Client: A glycine sits in an exposed strand of my target, a Francisella peptidase S24/S26A/S26B/S26C domain-containing protein.

The target sequence is: MSKNNQNIENLFGIKIKNDVMSNSAHDKNLIKGDFVIFDKTLEAKPNRVAIVENKYNDTFIVLLDKNPKNELIGRFISEDYKDVVIPVERVLGIATKKISNIRYF

My starting minibinder is: GLDFFYAKKDGDGFYVIVAAPKDESIEEIRKDGREFLEILRKEYGVKNIKEKLKIVYFPKPPSDPEKLDKYYEIN

Folding the sequences together gives this model.
Amino acid sequence: MSKNNQNIENLFGIKIKNDVMSNSAHDKNLIKGDFVIFDKTLEAKPNRVAIVENKYNDTFIVLLDKNPKNELIGRFISEDYKDVVIPVERVLGIATKKISNIRYF
Amino acid sequence: GLDFFYAKKDGDGFYVIVAAPKDESIEEIRKDGREFLEILRKEYGVKNIKEKLKIVYFPKPPSDPEKLDKYYEIN
């Protein structure tokens, strides 16, 4: 019940529009055009994909991690952005599903 | 900017509301909103979703859709 598969009012969707979470070698890979479903009620934990806000209310889709002080941070998984650290003021939701729009010829 | 697509209860059914940046294309939002509707139907089994989309434009979309400024319906 904590996954809230029956209460869709706790869910929201975001279509991925950039490549900061793109890494074909990573199991959390997100590419442009993916539709990601977030749940507002799930617990924020390291190694979960989340949408977060910093203290300026800028929003980011990140892989959650912790710094050496055991504080929650966000990281991008793209190699081009691997050194970026996003301070996390607030977690808006945890990703539960992605729908990739793959076309056949 | 990020577009946030939500399901909002409306009587016995649901409709989709989107919080979007002010410069976002309406055609893009309607296309993505229909995709979100289909995700709710196919992946979550929601049967009573209205073919409506309310669009709220902000300089930066809020996580709380109660801060609505403007909306736009689709059918």

How do they meet?

Consultant: That glycine, target Gly13, forms a backbone hydrogen bond with binder Phe5, in the binder's first strand. The binder's first helix lies over target Phe35 and Ile37. All structures and outcomes here are model predictions, untested by experiment.

Client: In that strand, Phe4 contacts target Phe12, Ile14, Ile51 and Leu92, Tyr6 meets target Phe12, and Lys9 hydrogen-bonds to target Glu9. Helical Glu43 pairs with target Lys97. Would Phe4→Pro/Tyr6→Phe/Lys9→Arg/Glu43→Leu improve the binder?

Consultant: Probably not; it looks unchanged, so the start remains the incumbent. Pro4 and Arg9 only graze the target, but Phe6 reaches target Lys40, Leu43 meets target Lys97 and Ile99, and binder Leu2 gains target Phe60 and Ile61. The gains may offset the losses.

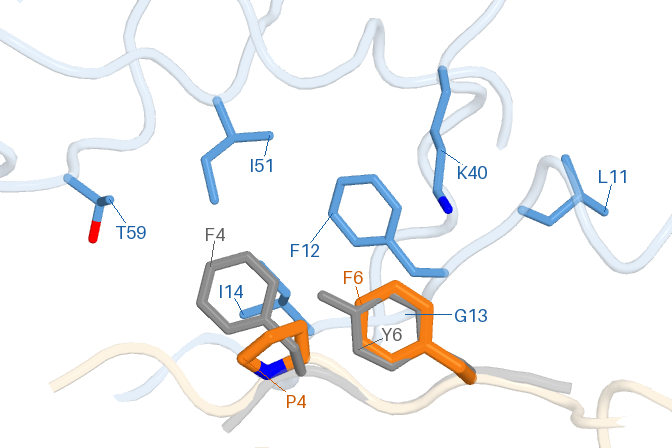
Phe4→Pro/Tyr6→Phe near target Phe12, Ile14 and Lys40, with old side chains gray, new ones orange and target residues blue. In every panel, a dashed line is a polar contact in that particular model; the text goes by what most predictions agree on, which may be fewer bonds.

Client: Leu2 touches target Ile14, Ala7 target Ile8, and Glu24 target Lys17, while helical Phe36 covers target Gly13, Phe35 and Ile37. Could Leu2→Ile/Ala7→Gly/Glu24→Pro/Phe36→Ile boost predicted affinity?

Consultant: No, it is predicted to reduce binding sharply. No reliable complex emerges, so contacts cannot explain it. Glycine might loosen the strand, and isoleucine lacks Phe36's flat face.

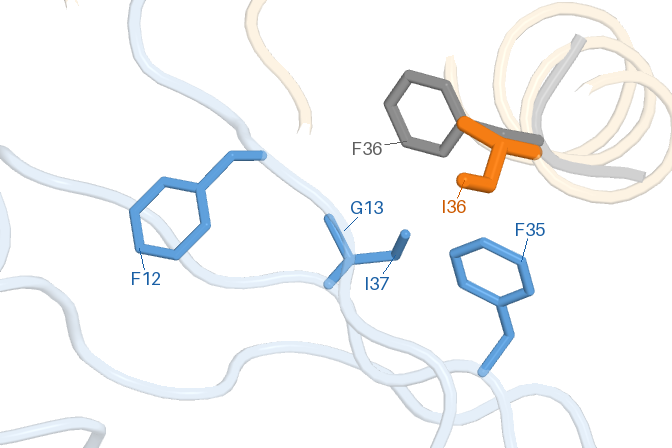
Phe36→Ile, laid onto the earlier pose, beside target Phe12, Gly13, Phe35 and Ile37.

Client: Should Ala7→Pro/Lys9→Phe be avoided? These strand residues meet target Ile8 and Glu9, respectively.

Consultant: No, it is predicted to boost binding and becomes the incumbent. Pro7 touches target Ile8 and Leu11. Phe9 keeps the backbone hydrogen bond and, along with binder Phe14, rests against target Asn5. Both replacements plausibly cover more of the target's helix, though their shares cannot be separated.

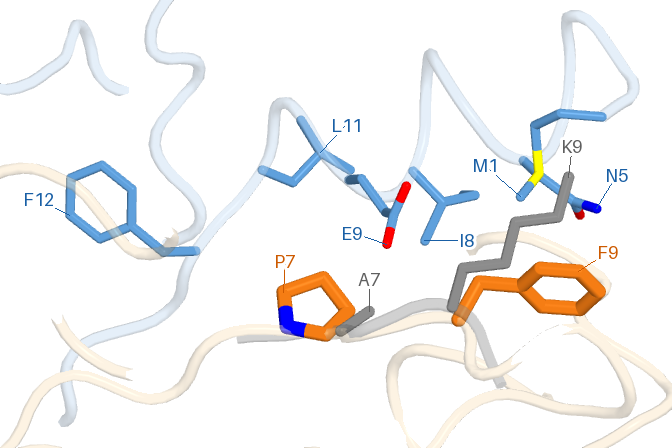
Ala7→Pro/Lys9→Phe beside target Asn5, Ile8, Glu9 and Leu11.

Client: Tyr6 leans on target Phe12, and loop residue Ser63 brushes target Leu92. Is Tyr6→Trp/Ser63→Leu expected to make a weaker binder?

Consultant: Yes, weaker in the prediction. Trp6 keeps target Phe12 and Leu63 reaches target Glu53, Thr59 and Leu92, while binder Phe14 loses target Glu9. The added bulk may disturb the fit despite making new contacts.

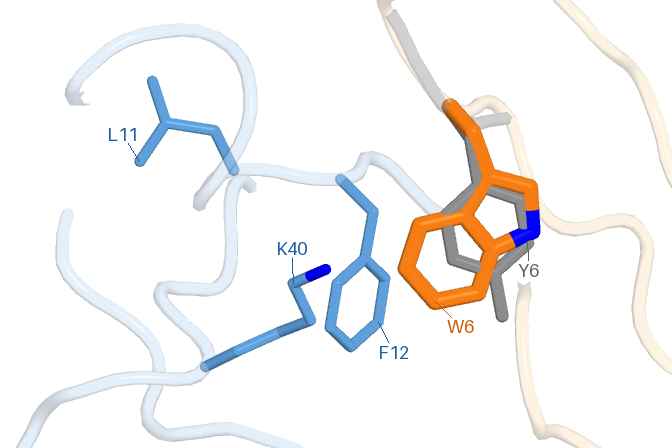
Tyr6→Trp beside target Leu11, Phe12 and Lys40.

Client: Phe5 lies against target Gly13 and Phe35, Tyr6 against target Phe12. In the helix, Glu35 pairs with target Lys15, and Glu38 has no lasting partner. Estimate the effect of Phe5→Val/Tyr6→Phe/Glu35→Gln/Glu38→Lys.

Consultant: It is expected to impair binding greatly. Val5 keeps the backbone bond but stops covering target Gly13, and Gln35 offers target Lys15 a hydrogen bond instead of a salt bridge. Less cover and less negative charge could both matter.

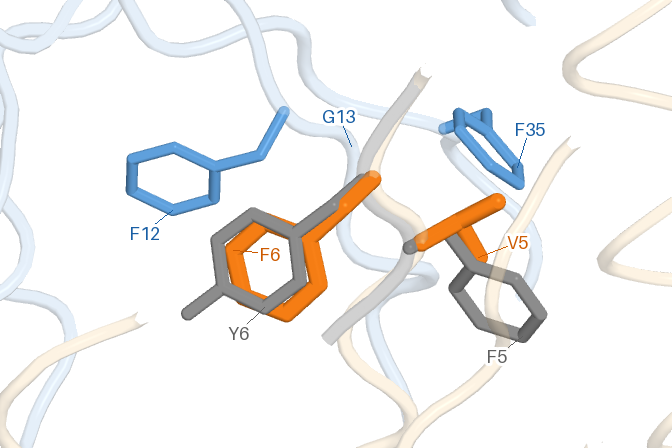
Phe5→Val/Tyr6→Phe beside target Phe12, Gly13 and Phe35.

Client: Among the loops, Asp3 pairs with target Lys17, Pro65 skims target Lys40, and Lys22 and Pro62 make no stable contact. Would Asp3→Thr/Lys22→Asp/Pro62→Lys/Pro65→Leu help?

Consultant: Probably, yes, and this variant becomes the incumbent. The new side chains touch the target lightly or not at all. However, binder Glu28 and Asp32 now pair with target Lys17, and Leu2 gains target Ile51. The benefit may be indirect, with no single replacement clearly responsible.

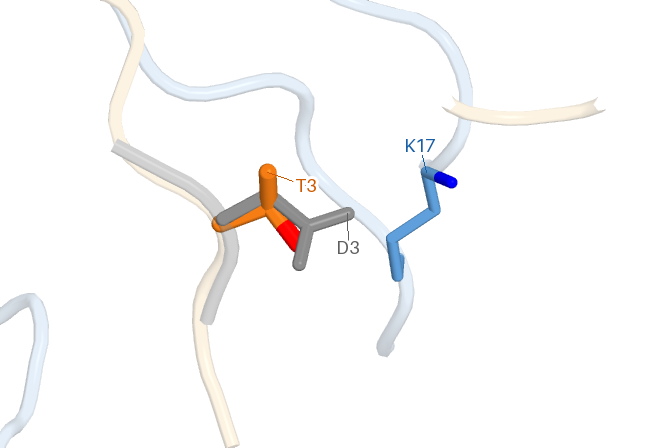
Asp3→Thr near target Lys17.

Client: Phe5 covers target Gly13, and Phe9 meets target Asn5 and Glu9. Helical Lys31 sits near target Lys15, and Glu43 pairs with target Lys97. Could Phe5→Leu/Phe9→Ile/Lys31→Arg/Glu43→Arg strengthen the modelled binding?

Consultant: No, the modelled binding weakens substantially. Leu5 keeps its partners, but Ile9 loses the backbone hydrogen bond and Arg43 the salt bridge. Placing a positive charge beside target Lys97 is a plausible contributor.

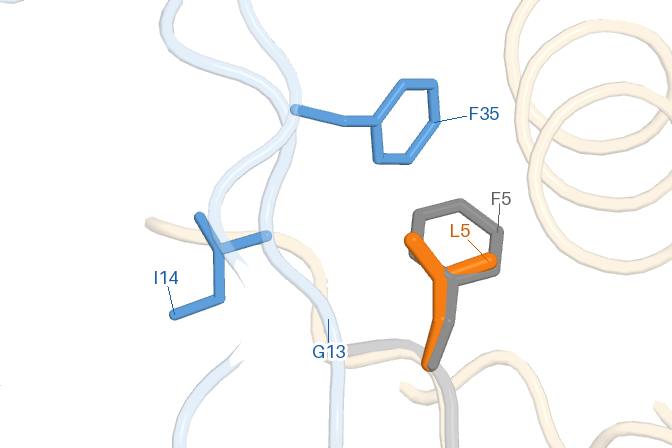
Phe5→Leu beside target Gly13, Ile14 and Phe35.

Client: Phe4 and Phe36 occupy hydrophobic patches on either side of target Gly13, Glu43 contacts target Lys97 and Ile99, and loop residue Val46 touches target Ile8. Should I avoid Phe4→Tyr/Phe36→Tyr/Glu43→Asp/Val46→Glu?

Consultant: Yes, predicted binding drops steeply. Tyr4 loses target Leu92, and Tyr36 loses target Phe12 and Gly13. Asp43 keeps only the salt bridge, and Glu46 lets go of target Ile8. These nonpolar surfaces probably accommodate added polar groups poorly.

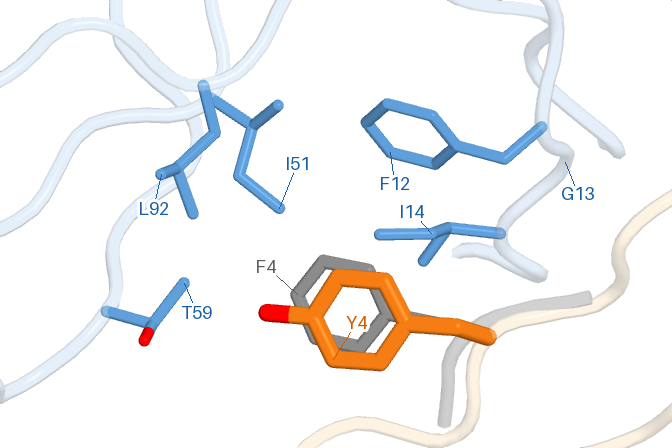
Phe4→Tyr among target Phe12, Ile14, Ile51 and Leu92.

Client: Besides Phe4 in its patch, Pro7 meets target Ile8 and Leu11. Helical Asp32 pairs with target Lys15 and Lys17, and Ile39 contacts target Phe35, Ile37 and Ile99. I wonder whether Phe4→Arg/Pro7→Met/Asp32→Leu/Ile39→Tyr weakens the computed binding.

Consultant: Yes, it is predicted to be far weaker, with no trustworthy binding pose. Putting a charge into a hydrophobic patch and removing an acid from the lysines are both chemically suspect, but there are no contacts to confirm either.

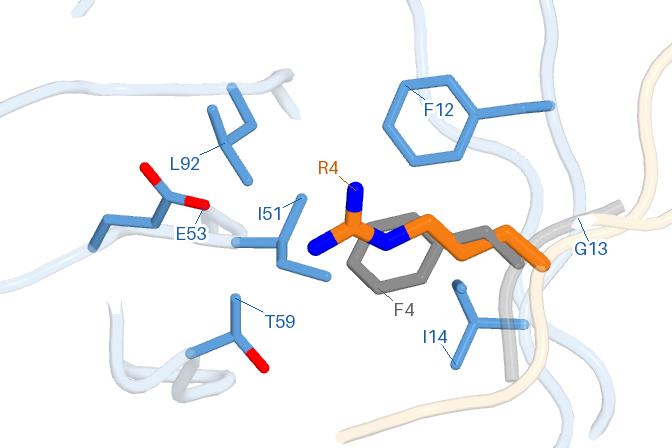
Phe4→Arg with target Phe12, Ile14, Ile51 and Leu92.

Client: Leu2 now contacts target Ile14, Ile51, Thr59 and Ile61. Phe5 covers target Gly13, Phe9 meets target Asn5, and helical Leu40 grazes target Ile8. Is Leu2→Phe/Phe5→Tyr/Phe9→Met/Leu40→Ile expected to improve, impair or maintain binding?

Consultant: The prediction is that it impairs binding. Phe2 adds target Phe60, Tyr5 keeps its partners, and Met9 and Ile40 settle against target Ile8. Binder positions 9 and 14 both lose target Asn5, though the contacts otherwise explain little.

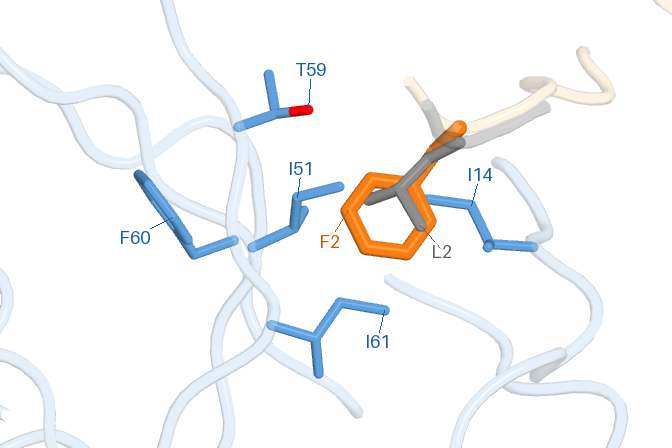
Leu2→Phe beside target Ile14, Ile51, Phe60 and Ile61.

Client: Phe9 and second-strand Phe14 both rest on the target's helix. Tyr57 has no steady partner, and Lys62 brushes target Asn57. Would Phe9→Ile/Phe14→Val/Tyr57→Leu/Lys62→Glu make the binder better?

Consultant: Probably not; it looks worse. Ile9 touches target Asn5 and Glu9 without the backbone bond, while Val14 keeps only target Ile8. Smaller, branched side chains may cover this helix less well than rings do.

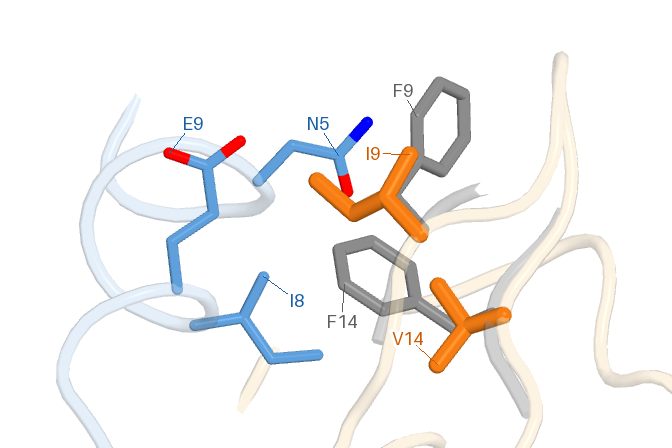
Phe9→Ile/Phe14→Val beside target Asn5, Ile8 and Glu9.

Client: Could Leu2→Val/Phe9→Tyr raise predicted affinity? Leu2 sits in the patch around target Ile14, and Phe9 meets target Asn5 and Glu9.

Consultant: No, computed binding stays about level, so the incumbent stands. Val2 loses target Ile51 and Ile61 at little apparent cost. Tyr9 preserves Phe9's contacts, suggesting there is room for a hydroxyl here.

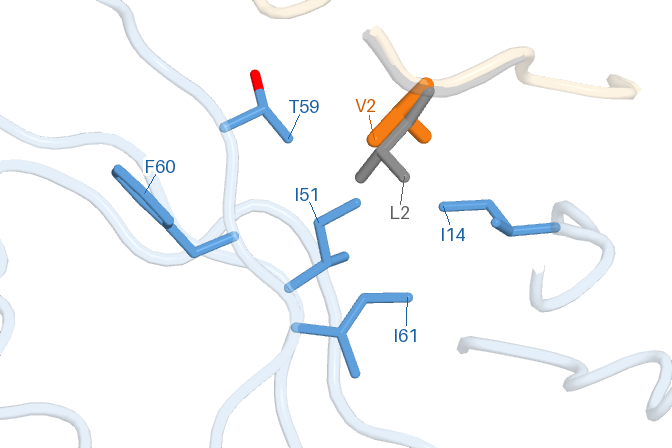
Leu2→Val beside target Ile14, Ile51, Thr59 and Ile61.

Client: Phe14 contacts target Asn5 and Ile8, while helical Leu37 has no regular target contact. Should Phe14→Val/Leu37→Ala be avoided?

Consultant: Yes, predicted binding drops. Val14 loses touch with the target, and Phe9 gains packing but loses its backbone bond. Both variants with Val14 fare worse, which points toward the ring, although Ala37 could also loosen the binder's fold.

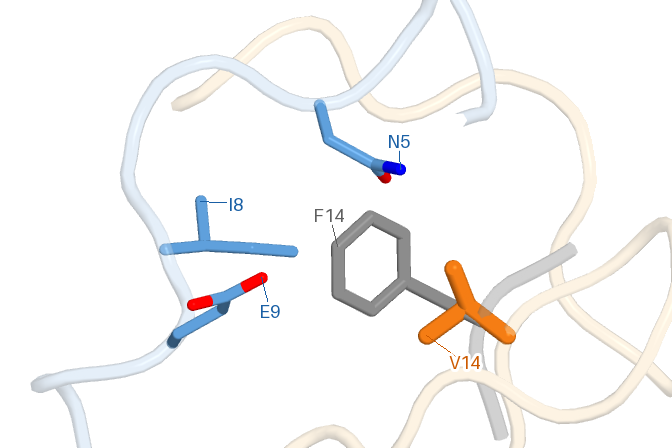
Phe14→Val near target Asn5, Ile8 and Glu9.

Client: Neither helical Gly33 nor loop residue Glu66 steadily touches the target. Is Gly33→Ala/Glu66→Asp predicted to weaken the binder?

Consultant: Not weaker, just equivalent in the prediction, and it is not carried forward. Both remain away from the interface. Alanine generally suits helices better than glycine, but no benefit shows here.

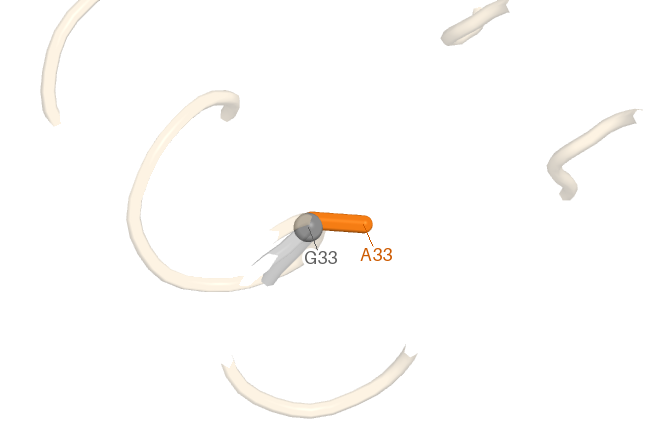
Gly33→Ala, with no target residue close enough to draw.

Client: Helical Arg30 and third-strand Lys52 also lack stable target contacts. Estimate the effect of Arg30→Lys/Lys52→Arg.

Consultant: It is expected to maintain binding, leaving the incumbent in place. Neither replacement gains a partner, and both preserve charge, so the target presumably sees little difference.

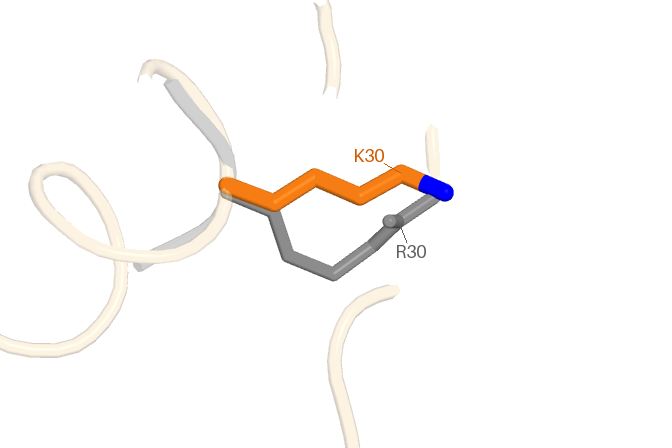
Arg30→Lys, with no target residue near enough to show.

Client: Lys8 pairs with target Glu9, Glu35 with target Lys15, and Glu43 with target Lys97, while Phe36 covers target Gly13 and its neighbors. Would Lys8→Asn/Glu35→Ala/Phe36→Trp/Glu43→Arg be an improvement?

Consultant: Probably not; it looks much worse. The binder shifts position, Asn8 just skims target Phe12 and Gly13, and the replaced helix residues all disengage. Lost salt bridges and an oversized tryptophan could each contribute.

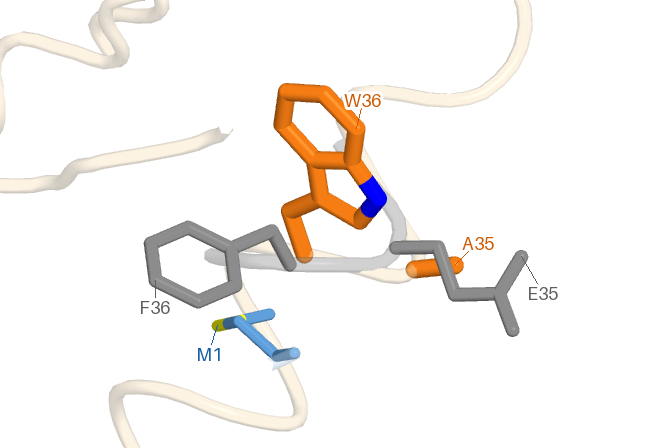
Phe36→Trp/Glu35→Ala near target Met1, with the old binder laid onto the new pose.

Client: Which design comes out best overall?

Consultant: The incumbent, carrying Ala7→Pro/Lys9→Phe and Asp3→Thr/Lys22→Asp/Pro62→Lys/Pro65→Leu. It is predicted to bind better than the start, with a confidently modelled interface.

Its sequence is: GLTFFYPKFDGDGFYVIVAAPDDESIEEIRKDGREFLEILRKEYGVKNIKEKLKIVYFPKPKSDLEKLDKYYEIN

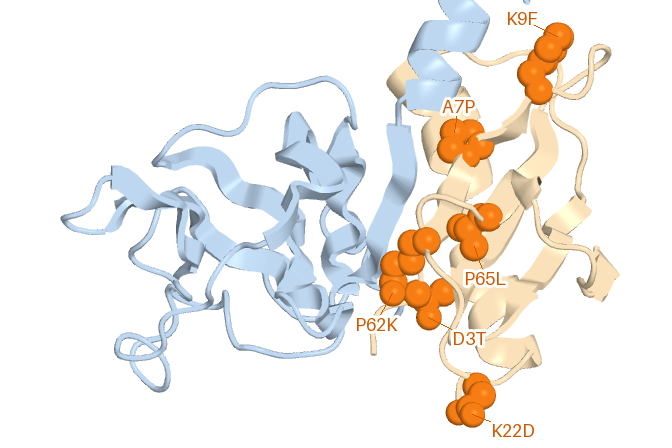
The final complex, with the target pale blue, the binder pale orange and side chains that differ from the start as orange spheres.

Client: What does this target want from a binder?

Consultant: The predictions favor a strand bonded to target Gly13, with binder Phe5 and Phe36 covering that glycine and target Phe35. Nonpolar side chains at binder positions 2, 4, 39 and 46 suit the surrounding hydrophobic surface, though smaller ones at 2 and 4 appear in neutral variants. Against the target's helix, the predictions favor Pro7, phenylalanine or tyrosine at 9, and Phe14.

They also favor acids at binder positions 24, 28, 32 and 35, facing target Lys15 and Lys17, and Lys8 opposite target Glu9. Glutamate at 43 suits target Lys97, although leucine appears tolerable there.

Since replacements come in groups, individual blame is uncertain. Still, the predictions argue against arginine at binder position 43, polar or charged groups at 4 and 46, small branched residues at 9 and 14, extra bulk at 6 and 63 together, and replacing Phe5 or Phe36.